# An antibody Fv against a Nocardia Mutator family transposase

The starting design was a 234-residue antibody Fv, modelled against a mostly helical patch of a Mutator family transposase from Nocardia. The target sequence may be just one domain of that protein. All structures and changes in binding described here were predictions, with nothing measured.

Target: MANEEDKHISEVVTRLEQRYPQIDADTVADIVHNAFQHFATSPIREFVPLLVERNADRVLSNSS

Starting design: VH: QVQLVQSGAEVKKPGASVKVSCKASGYTFTDWNIHWVRQAPGQGLEWMGYINAEDGDTKYAQNFQDRVTMTRDTSISTAYMELSRLRSDDTAVYYCARGSVLPKWSGIFRYWGQGTTVTVSS VL: DIVMSQSPSSLSASVGDRVTITCKSSQSLYDSRLEENMLAWYQQKPGKSPKLLIYWASYRASGVPDRFSGSGSGTDFTLTISSLQPEDFATYYCQQSYSPITFGQGTKLEIK

Folding the sequences together gives this model.
Amino acid sequence: MANEEDKHISEVVTRLEQRYPQIDADTVADIVHNAFQHFATSPIREFVPLLVERNADRVLSNSS
Amino acid sequence: QVQLVQSGAEVKKPGASVKVSCKASGYTFTDWNIHWVRQAPGQGLEWMGYINAEDGDTKYAQNFQDRVTMTRDTSISTAYMELSRLRSDDTAVYYCARGSVLPKWSGIFRYWGQGTTVTVSS
Amino acid sequence: DIVMSQSPSSLSASVGDRVTITCKSSQSLYDSRLEENMLAWYQQKPGKSPKLLIYWASYRASGVPDRFSGSGSGTDFTLTISSLQPEDFATYYCQQSYSPITFGQGTKLEIK
């Protein structure tokens, strides 16, 4: 049973998969979930989906 | 769902050429590279090269540079690998695999064709 | 070309064992621009195409059981199976993508 945070993380996966069509969709999902685990023990949950998206986007980005 | 379907098994004589096809579905073919990897019986994996499906640009492994030609037909989402001047040690299973055009992600092969057995015997 | 050396070439183990396979490259696989070690691990069962397990040395691919883990950096890398299952019988390959792609020679894992 998904909670509200899990729903937001799924939405992050969907957005990033659309943004990076030249990266395997399952790999984008992997990167998002790894980023999510990075914040697993964060005491402040309110911004976790936003921080996950920013972190995953940096990993997925080719610009650096 | 991403799928790569390869042409059927081939039996060839030394000196001949073989052309293996790899038909892609479930994604935008021109957004990706197609890599070719072979495996001789009981041996490991050997990378042969790739083709960029959009512009047809290729990169070949040094060992195959003078014998391999990779092409594609974007109208049918199909990549081809042709190996000429075959010899018995070219007997192998030939795989295609989808690779990203982005350097960070190139070489992460999540999707592979089923393999095409090529047997070279006199 | 970057040479990839795997050890051992083969091993035999029992269900439940911890198994470790190593991979050594002839030069560093760390790309400072991309900030990743360009190393992947594949599993291949007889008659099947390779299956991606691990990429960038330590990232587990989707659908791969958590008993599989990767570690290492630079030239020395390890694939670990923490509790061997009967379905893990296969050959395992490391693969570098720092330069033109090369694979290790493979490690054949047999289950007693």

Numbering runs sequentially along each chain. Heavy-chain CDR-H1 and CDR-H3 covered the target loop Q22 to D24, and CDR-H3 continued onto the following helix, with heavy-chain R98 and R110 forming salt bridges to target D24 and D30. Light-chain Y55, W56 and Y59 lay against target T27, I31, N34 and V59. This design served as the first lead.

## The rim of the site and the target loop

The first mutant combined light-chain R33Q, Y55K and S62R. R33 had grazed target S64, Y55 had rested on target T27 and hydrogen-bonded to D30, and S62 had shared a backbone hydrogen bond with that aspartate. Against the starting design, predicted binding was far weaker. No reliable pose emerged, so the cause was unclear, though extra positive charge near an acidic residue evidently guaranteed nothing.

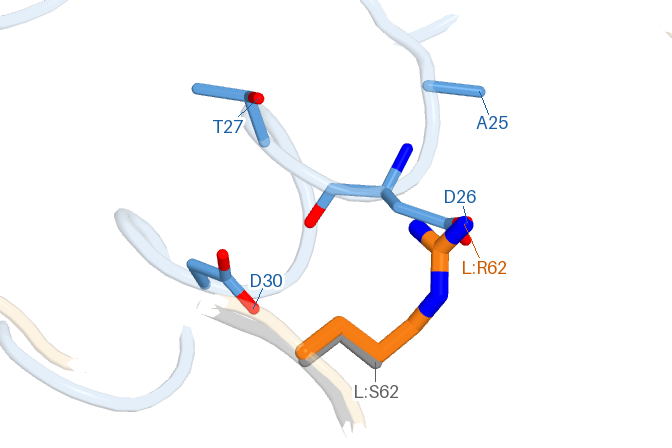
Light-chain S62R laid onto the earlier pose near target A25, D26, T27 and D30, with the old side chain gray, the new one orange and target residues blue. Only one of the repeated predictions is pictured each time, with dashes for its possible hydrogen bonds; the discussion ignores those that don't recur across predictions.

Next came heavy-chain W32Y, where the tryptophan had covered target Q22, I23 and D24, together with light-chain R33E near target S64. The computed effect on binding was strongly favorable, and this mutant became the current lead. Y32 hydrogen-bonded to target D24, while E33 only brushed target N62. Heavy-chain D31, S100 and V101 let go of target Q22, but light-chain L34 and W56 reached target S63, and light-chain E35 formed a salt bridge with target R58. The charge reversal may have eased CDR-L1 toward that arginine, although neither substitution was tested alone.

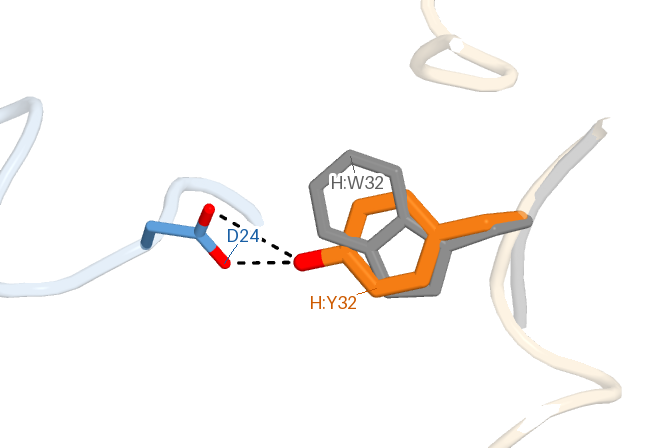
Heavy-chain W32Y beside target D24, with the old binder laid onto the new pose.

Heavy-chain L102F and light-chain Y59Q replaced a leucine lying against target Q22 and a tyrosine spanning target I31, N34 and V59. With both made, the Fv was expected to grip far more loosely than the current lead. It could not be placed with confidence. Glutamine plausibly lacked the broad face needed to cover this partly hydrophobic patch.

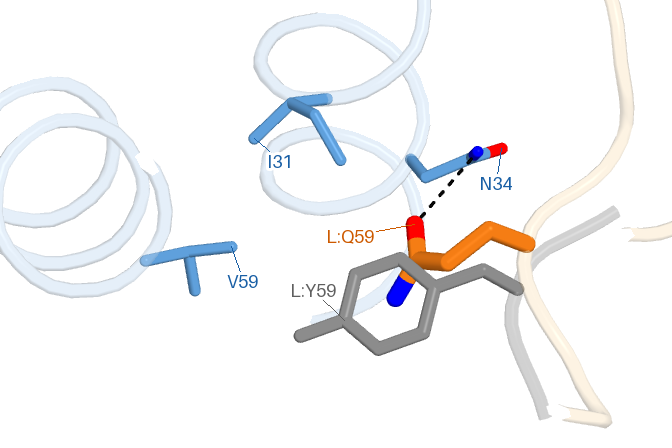
Light-chain Y59Q with target I31, N34 and V59.

## The helical face around target D30 and I31

Heavy-chain Y32L and R110N were joined by light-chain R60T. The old residues had supplied, respectively, a hydrogen bond to target D24, a salt bridge to D30 and a backbone hydrogen bond to N34. This mutant was predicted to bind much less strongly than the current lead. L32 made no stable contact and N110 only skimmed target T27, whereas T60 kept the backbone bond. Losing two partners for the target's aspartates was the likely cost.

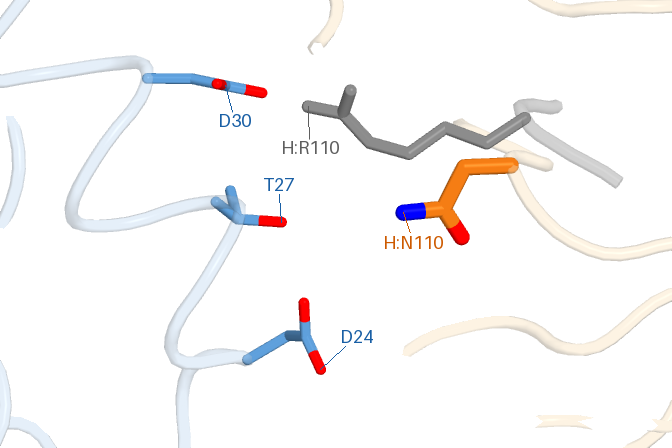
Heavy-chain R110N with target D24, T27 and D30.

Heavy-chain W105S with light-chain Y55P and Y59P exchanged three rings that all met target I31. W105 had also touched target T27 and hydrogen-bonded to S63, and Y59 had reached target N34 and V59. Relative to the current lead, modelled binding deteriorated sharply, without a dependable pose. Much nonpolar surface was gone, and the prolines may also have distorted the backbone around CDR-L2.

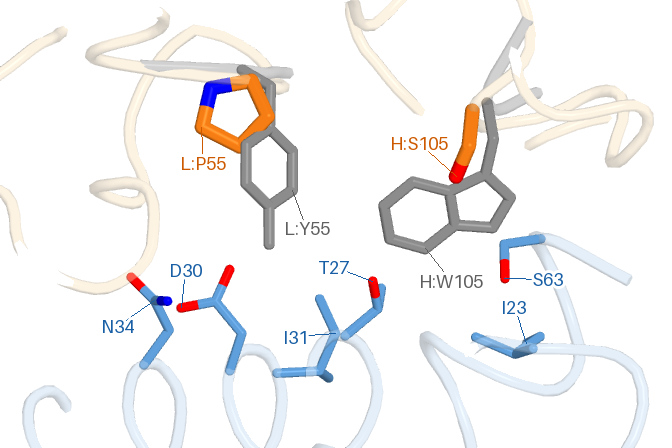
Heavy-chain W105S and light-chain Y55P laid onto the earlier pose, with target I23, T27, D30, I31, N34 and S63.

Light-chain E33Y, E35Q and Y55W altered a glancing contact with target N62, the salt bridge to R58 and a ring against I31. Together they likely made a looser binder than the current lead. Y33 stayed marginal, and W55 spread over target T27, D30 and I31, hydrogen-bonding to D30. Q35 found no steady partner, however, and other contacts with target S63 and V59 lapsed. Those losses probably outweighed anything the larger ring added.

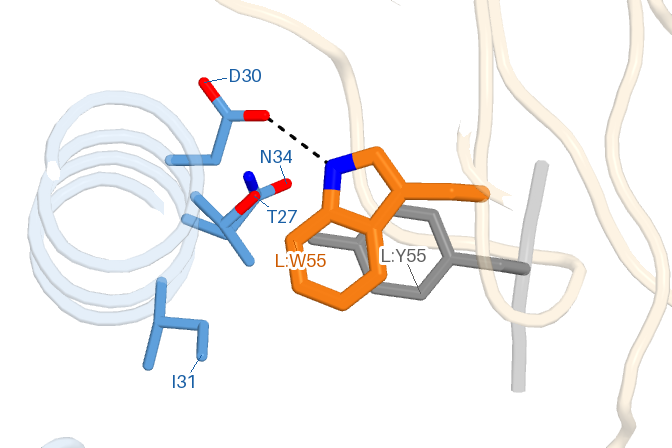
Light-chain Y55W with target T27, D30, I31 and N34.

Heavy-chain W105E replaced the indole lying on target T27, I31 and S63, while light-chain L34S shortened another neighbor of that serine. Predicted binding was weaker than the current lead's. E105 reached only target I23, S34 scarcely met the target, and light-chain Y55 left target I31. Heavy-chain R110 gained a salt bridge to target D24, apparently too little to repay the lost hydrophobic packing.

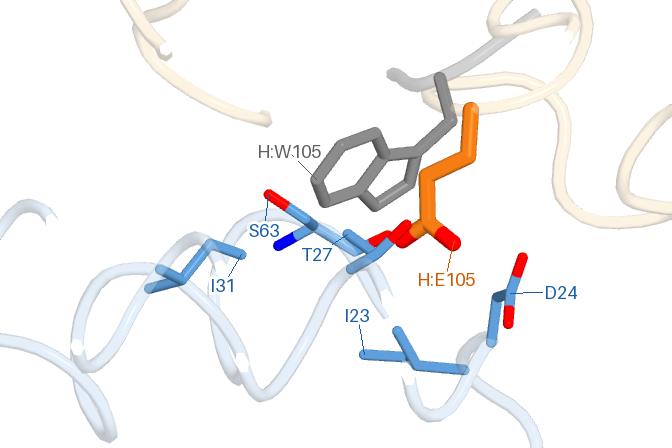
Heavy-chain W105E with target I23, D24, T27, I31 and S63.

Light-chain E33R, Y55N and Y59H changed the glutamate near target N62 and both tyrosines on target I31. The computed verdict was strongly unfavorable, and no trustworthy pose was found. Smaller, more polar residues may have covered the isoleucine poorly, and the arginine returned positive charge to the loop facing target R58.

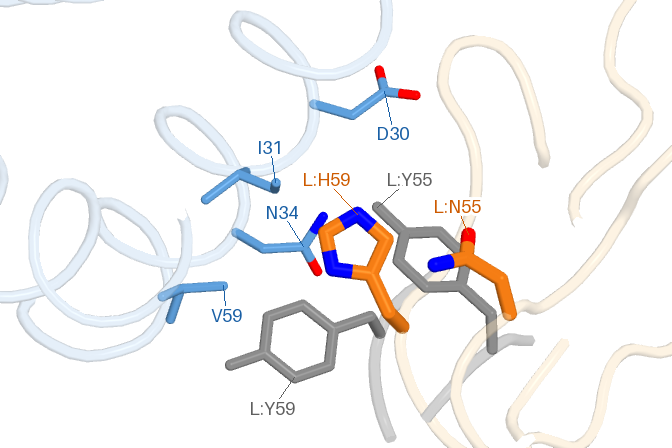
Light-chain Y59H and Y55N with target D30, I31, N34 and V59.

## CDR-H3 and its neighbors

Heavy-chain R98Y and W105R replaced the arginine paired with target D24 and the tryptophan over target T27, I31 and S63. The resulting Fv was expected to hold the target more loosely than the current lead. Y98 had no lasting contact, while R105 lay against target I23 and kept the hydrogen bond to S63. Heavy-chain R110 picked up target D24, but that seemingly could not offset the missing R98 bridge and thinner cover of target I31.

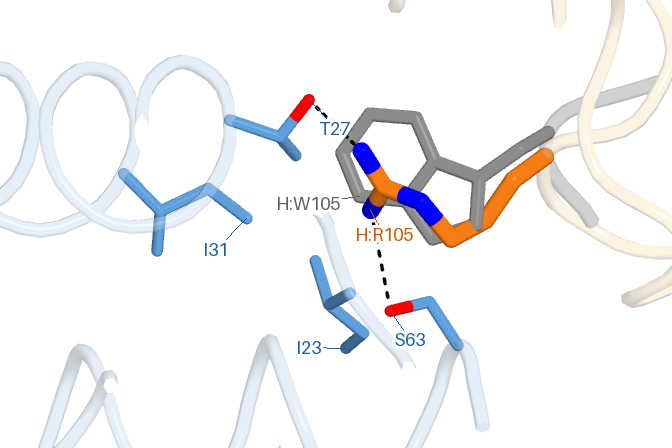
Heavy-chain W105R with target I23, T27, I31 and S63.

Heavy-chain W105M and R110Q came with light-chain Y59S, affecting two rings on target I31 and the salt bridge to target D30. In the prediction, this mutant bound far less strongly than the current lead. Its pose was uncertain, so the methionine could not be judged apart from the loss of a charge and a tyrosine.

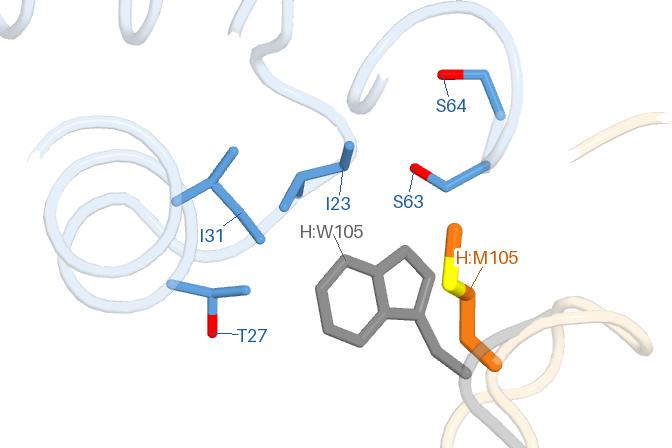
Heavy-chain W105M laid onto the earlier pose, with target I23, T27, I31, S63 and S64.

Heavy-chain Y32A and W105L were combined with light-chain S62M. Y32 had hydrogen-bonded to target D24, W105 had covered target T27, I31 and S63, and S62 had only just reached target D30. Modelled binding improved, and all three substitutions passed into the current lead. A32 made no steady contact, L105 settled against target I23 and S63, and M62 touched target A29 and formed a backbone hydrogen bond with D30. Light-chain W56 took over from Y55 on target I31. A compact hydrophobe beside target I23 and the added helix contacts may have paid for the lost hydrogen bonds, but the credit could not be divided.

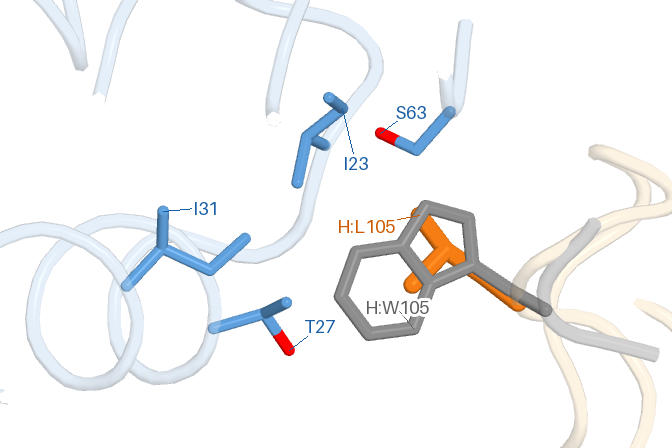
Heavy-chain W105L with target I23, T27, I31 and S63.

Heavy-chain L105E and light-chain Y59K put charges where leucine had met target I23 and S63 and tyrosine had met target I31 and N34. The pair likely made a much looser binder than the current lead. No convincing pose resulted; stripping water from charged groups beside two isoleucines would presumably have been costly.

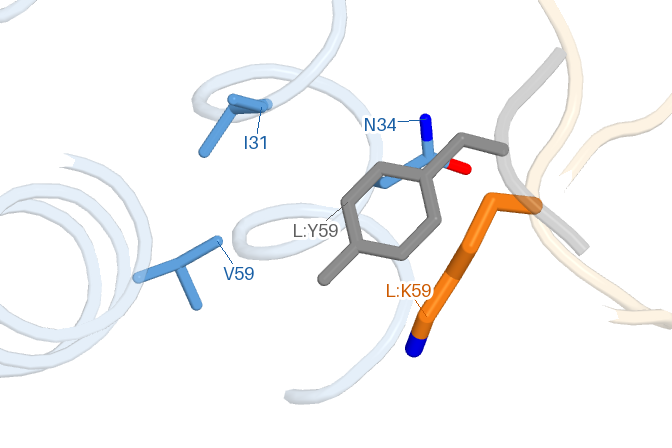
Light-chain Y59K with target I31, N34 and V59.

## CDR-L1 and the target's C-terminal helix

Heavy-chain L102F, at the contact with target Q22, was paired with light-chain E35Y, at the salt bridge to target R58. Compared with the current lead, computed binding was weaker. F102 reached target Q22, I23, S63 and S64, and heavy-chain Y111 gained a hydrogen bond to target D24, but Y35 merely brushed target N62. The wider contact was apparently worth less than the charge pair.

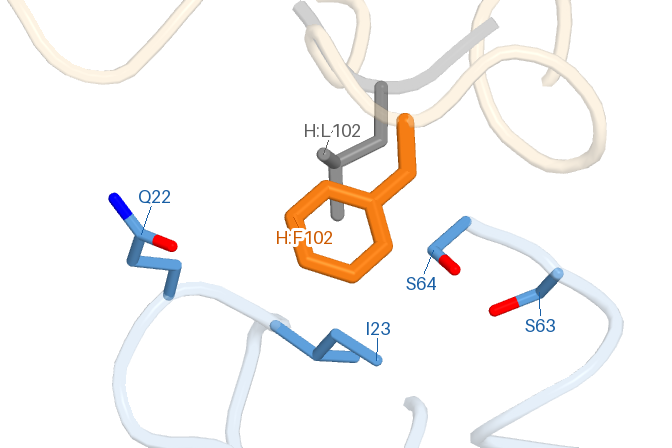
Heavy-chain L102F with target Q22, I23, S63 and S64.

Light-chain E35Y again replaced the partner of target R58, now alongside light-chain A61N, where alanine had grazed target D30. The predicted effect was strongly unfavorable, with no secure pose to inspect. Removing the salt bridge probably contributed, but the contacts did not explain the size of the drop.

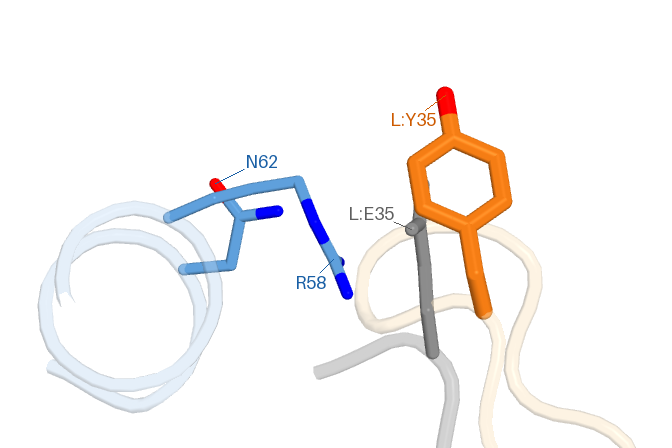
Light-chain E35Y with target R58 and N62.

## The target's aspartates and the light-chain rings

Heavy-chain R98H and R110S exchanged both arginines bridging to target D24; R110 had also engaged target D26, T27 and D30. Once these were made, the expected grip was far looser than the current lead's. The complex could not be modelled reliably. Serine and a mostly neutral histidine presumably lacked the reach and charge for this acidic stretch.

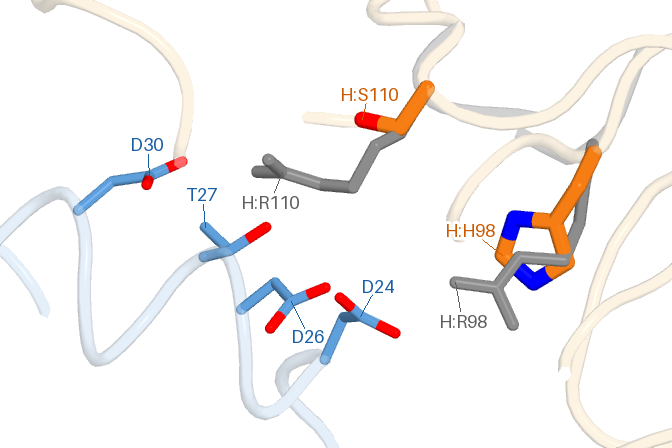
Heavy-chain R110S and R98H laid onto the earlier pose, with target D24, D26, T27 and D30.

Light-chain Y55K and Y59L replaced one tyrosine hydrogen-bonded to target D30 and another resting on target I31 and N34. The mutant was computed to bind much less strongly than the current lead. K55 formed a salt bridge with target D30 and L59 met target D30 and N34, but the pose shifted, and heavy-chain L102, K104 and L105 lost contacts with target Q22, S63 and I23. New contacts from heavy-chain S100 and V101 did not compensate, suggesting that the rings had helped seat the whole Fv.

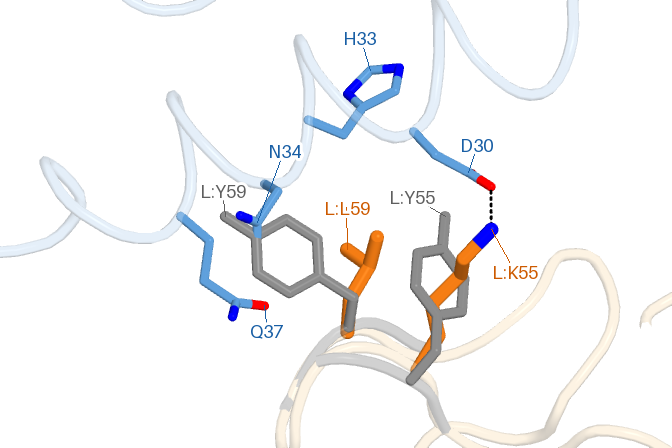
Light-chain Y59L and Y55K near target D30, H33, N34 and Q37, with the old binder laid onto the new pose.

Heavy-chain A32Y and light-chain Y55F changed an alanine with no stable contact and the tyrosine bonded to target D30. Predicted binding improved, making this mutant the current lead. Y32 lay against target D24 and hydrogen-bonded to it, and F55 covered target D30 and I31, while light-chain M62 left target A29. Either substitution could have driven the gain, but the hydroxyl at light-chain 55 appeared dispensable.

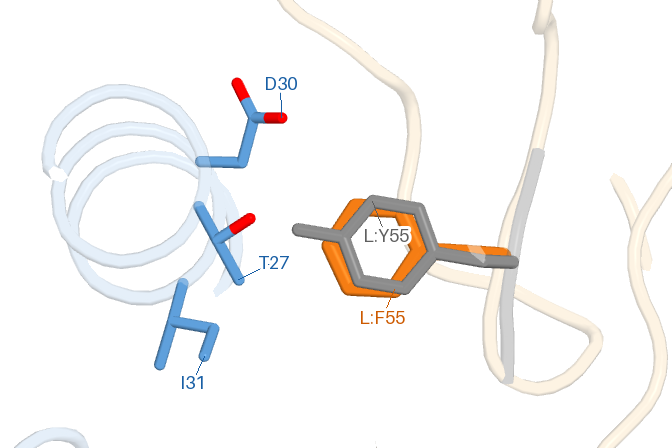
Light-chain Y55F with target T27, D30 and I31.

Heavy-chain L105W and light-chain F55T replaced the leucine on target I23 and S63 and the ring on target D30 and I31. They likely made the Fv a far looser binder than the current lead. W105 regained its contacts with target T27, I31 and S63, but T55 held nothing steadily and light-chain W56 lost target I31. Since earlier leads had carried W105, the missing ring was the likelier cause.

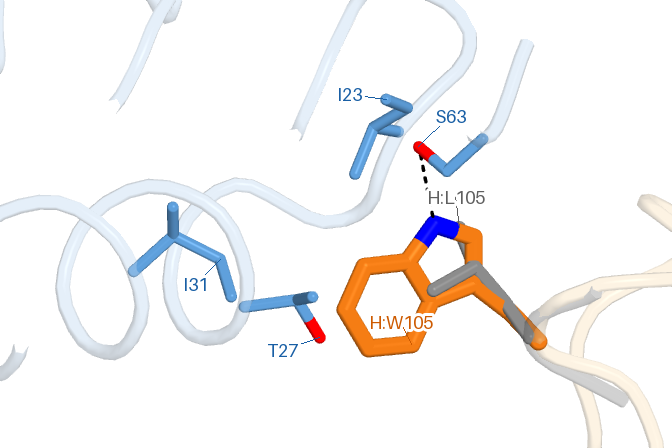
Heavy-chain L105W with target I23, T27, I31 and S63.

## The whole interface

The best design carried heavy-chain W32Y and W105L with light-chain R33E, Y55F and S62M. It was predicted to bind far better than the start, through a confidently modelled interface.

Final design: VH: QVQLVQSGAEVKKPGASVKVSCKASGYTFTDYNIHWVRQAPGQGLEWMGYINAEDGDTKYAQNFQDRVTMTRDTSISTAYMELSRLRSDDTAVYYCARGSVLPKLSGIFRYWGQGTTVTVSS VL: DIVMSQSPSSLSASVGDRVTITCKSSQSLYDSELEENMLAWYQQKPGKSPKLLIFWASYRAMGVPDRFSGSGSGTDFTLTISSLQPEDFATYYCQQSYSPITFGQGTKLEIK

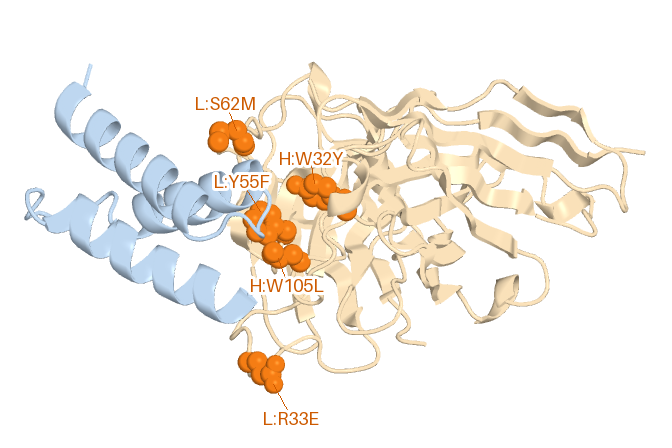
The final complex, with the target pale blue, the binder pale orange and side chains that differ from the start as orange spheres.

Because substitutions always came in groups, preferences at single positions remained inferences. The predictions favored matched charges: heavy-chain R98 and R110 against target D24 and D30, and light-chain E35 against target R58. Tyrosine at heavy-chain 32 offered target D24 a further hydrogen bond, though it was not essential.

Between those charges, the predictions favored hydrophobic cover, with light-chain F55, W56 and Y59 around target I31 and leucine at heavy-chain 105 beside target I23, where tryptophan was also tolerated. They argued against removing the salt bridges, placing charged or small polar residues at heavy-chain 105, and giving up the six-membered rings at light-chain 55 and 59, even in exchange for a new salt bridge.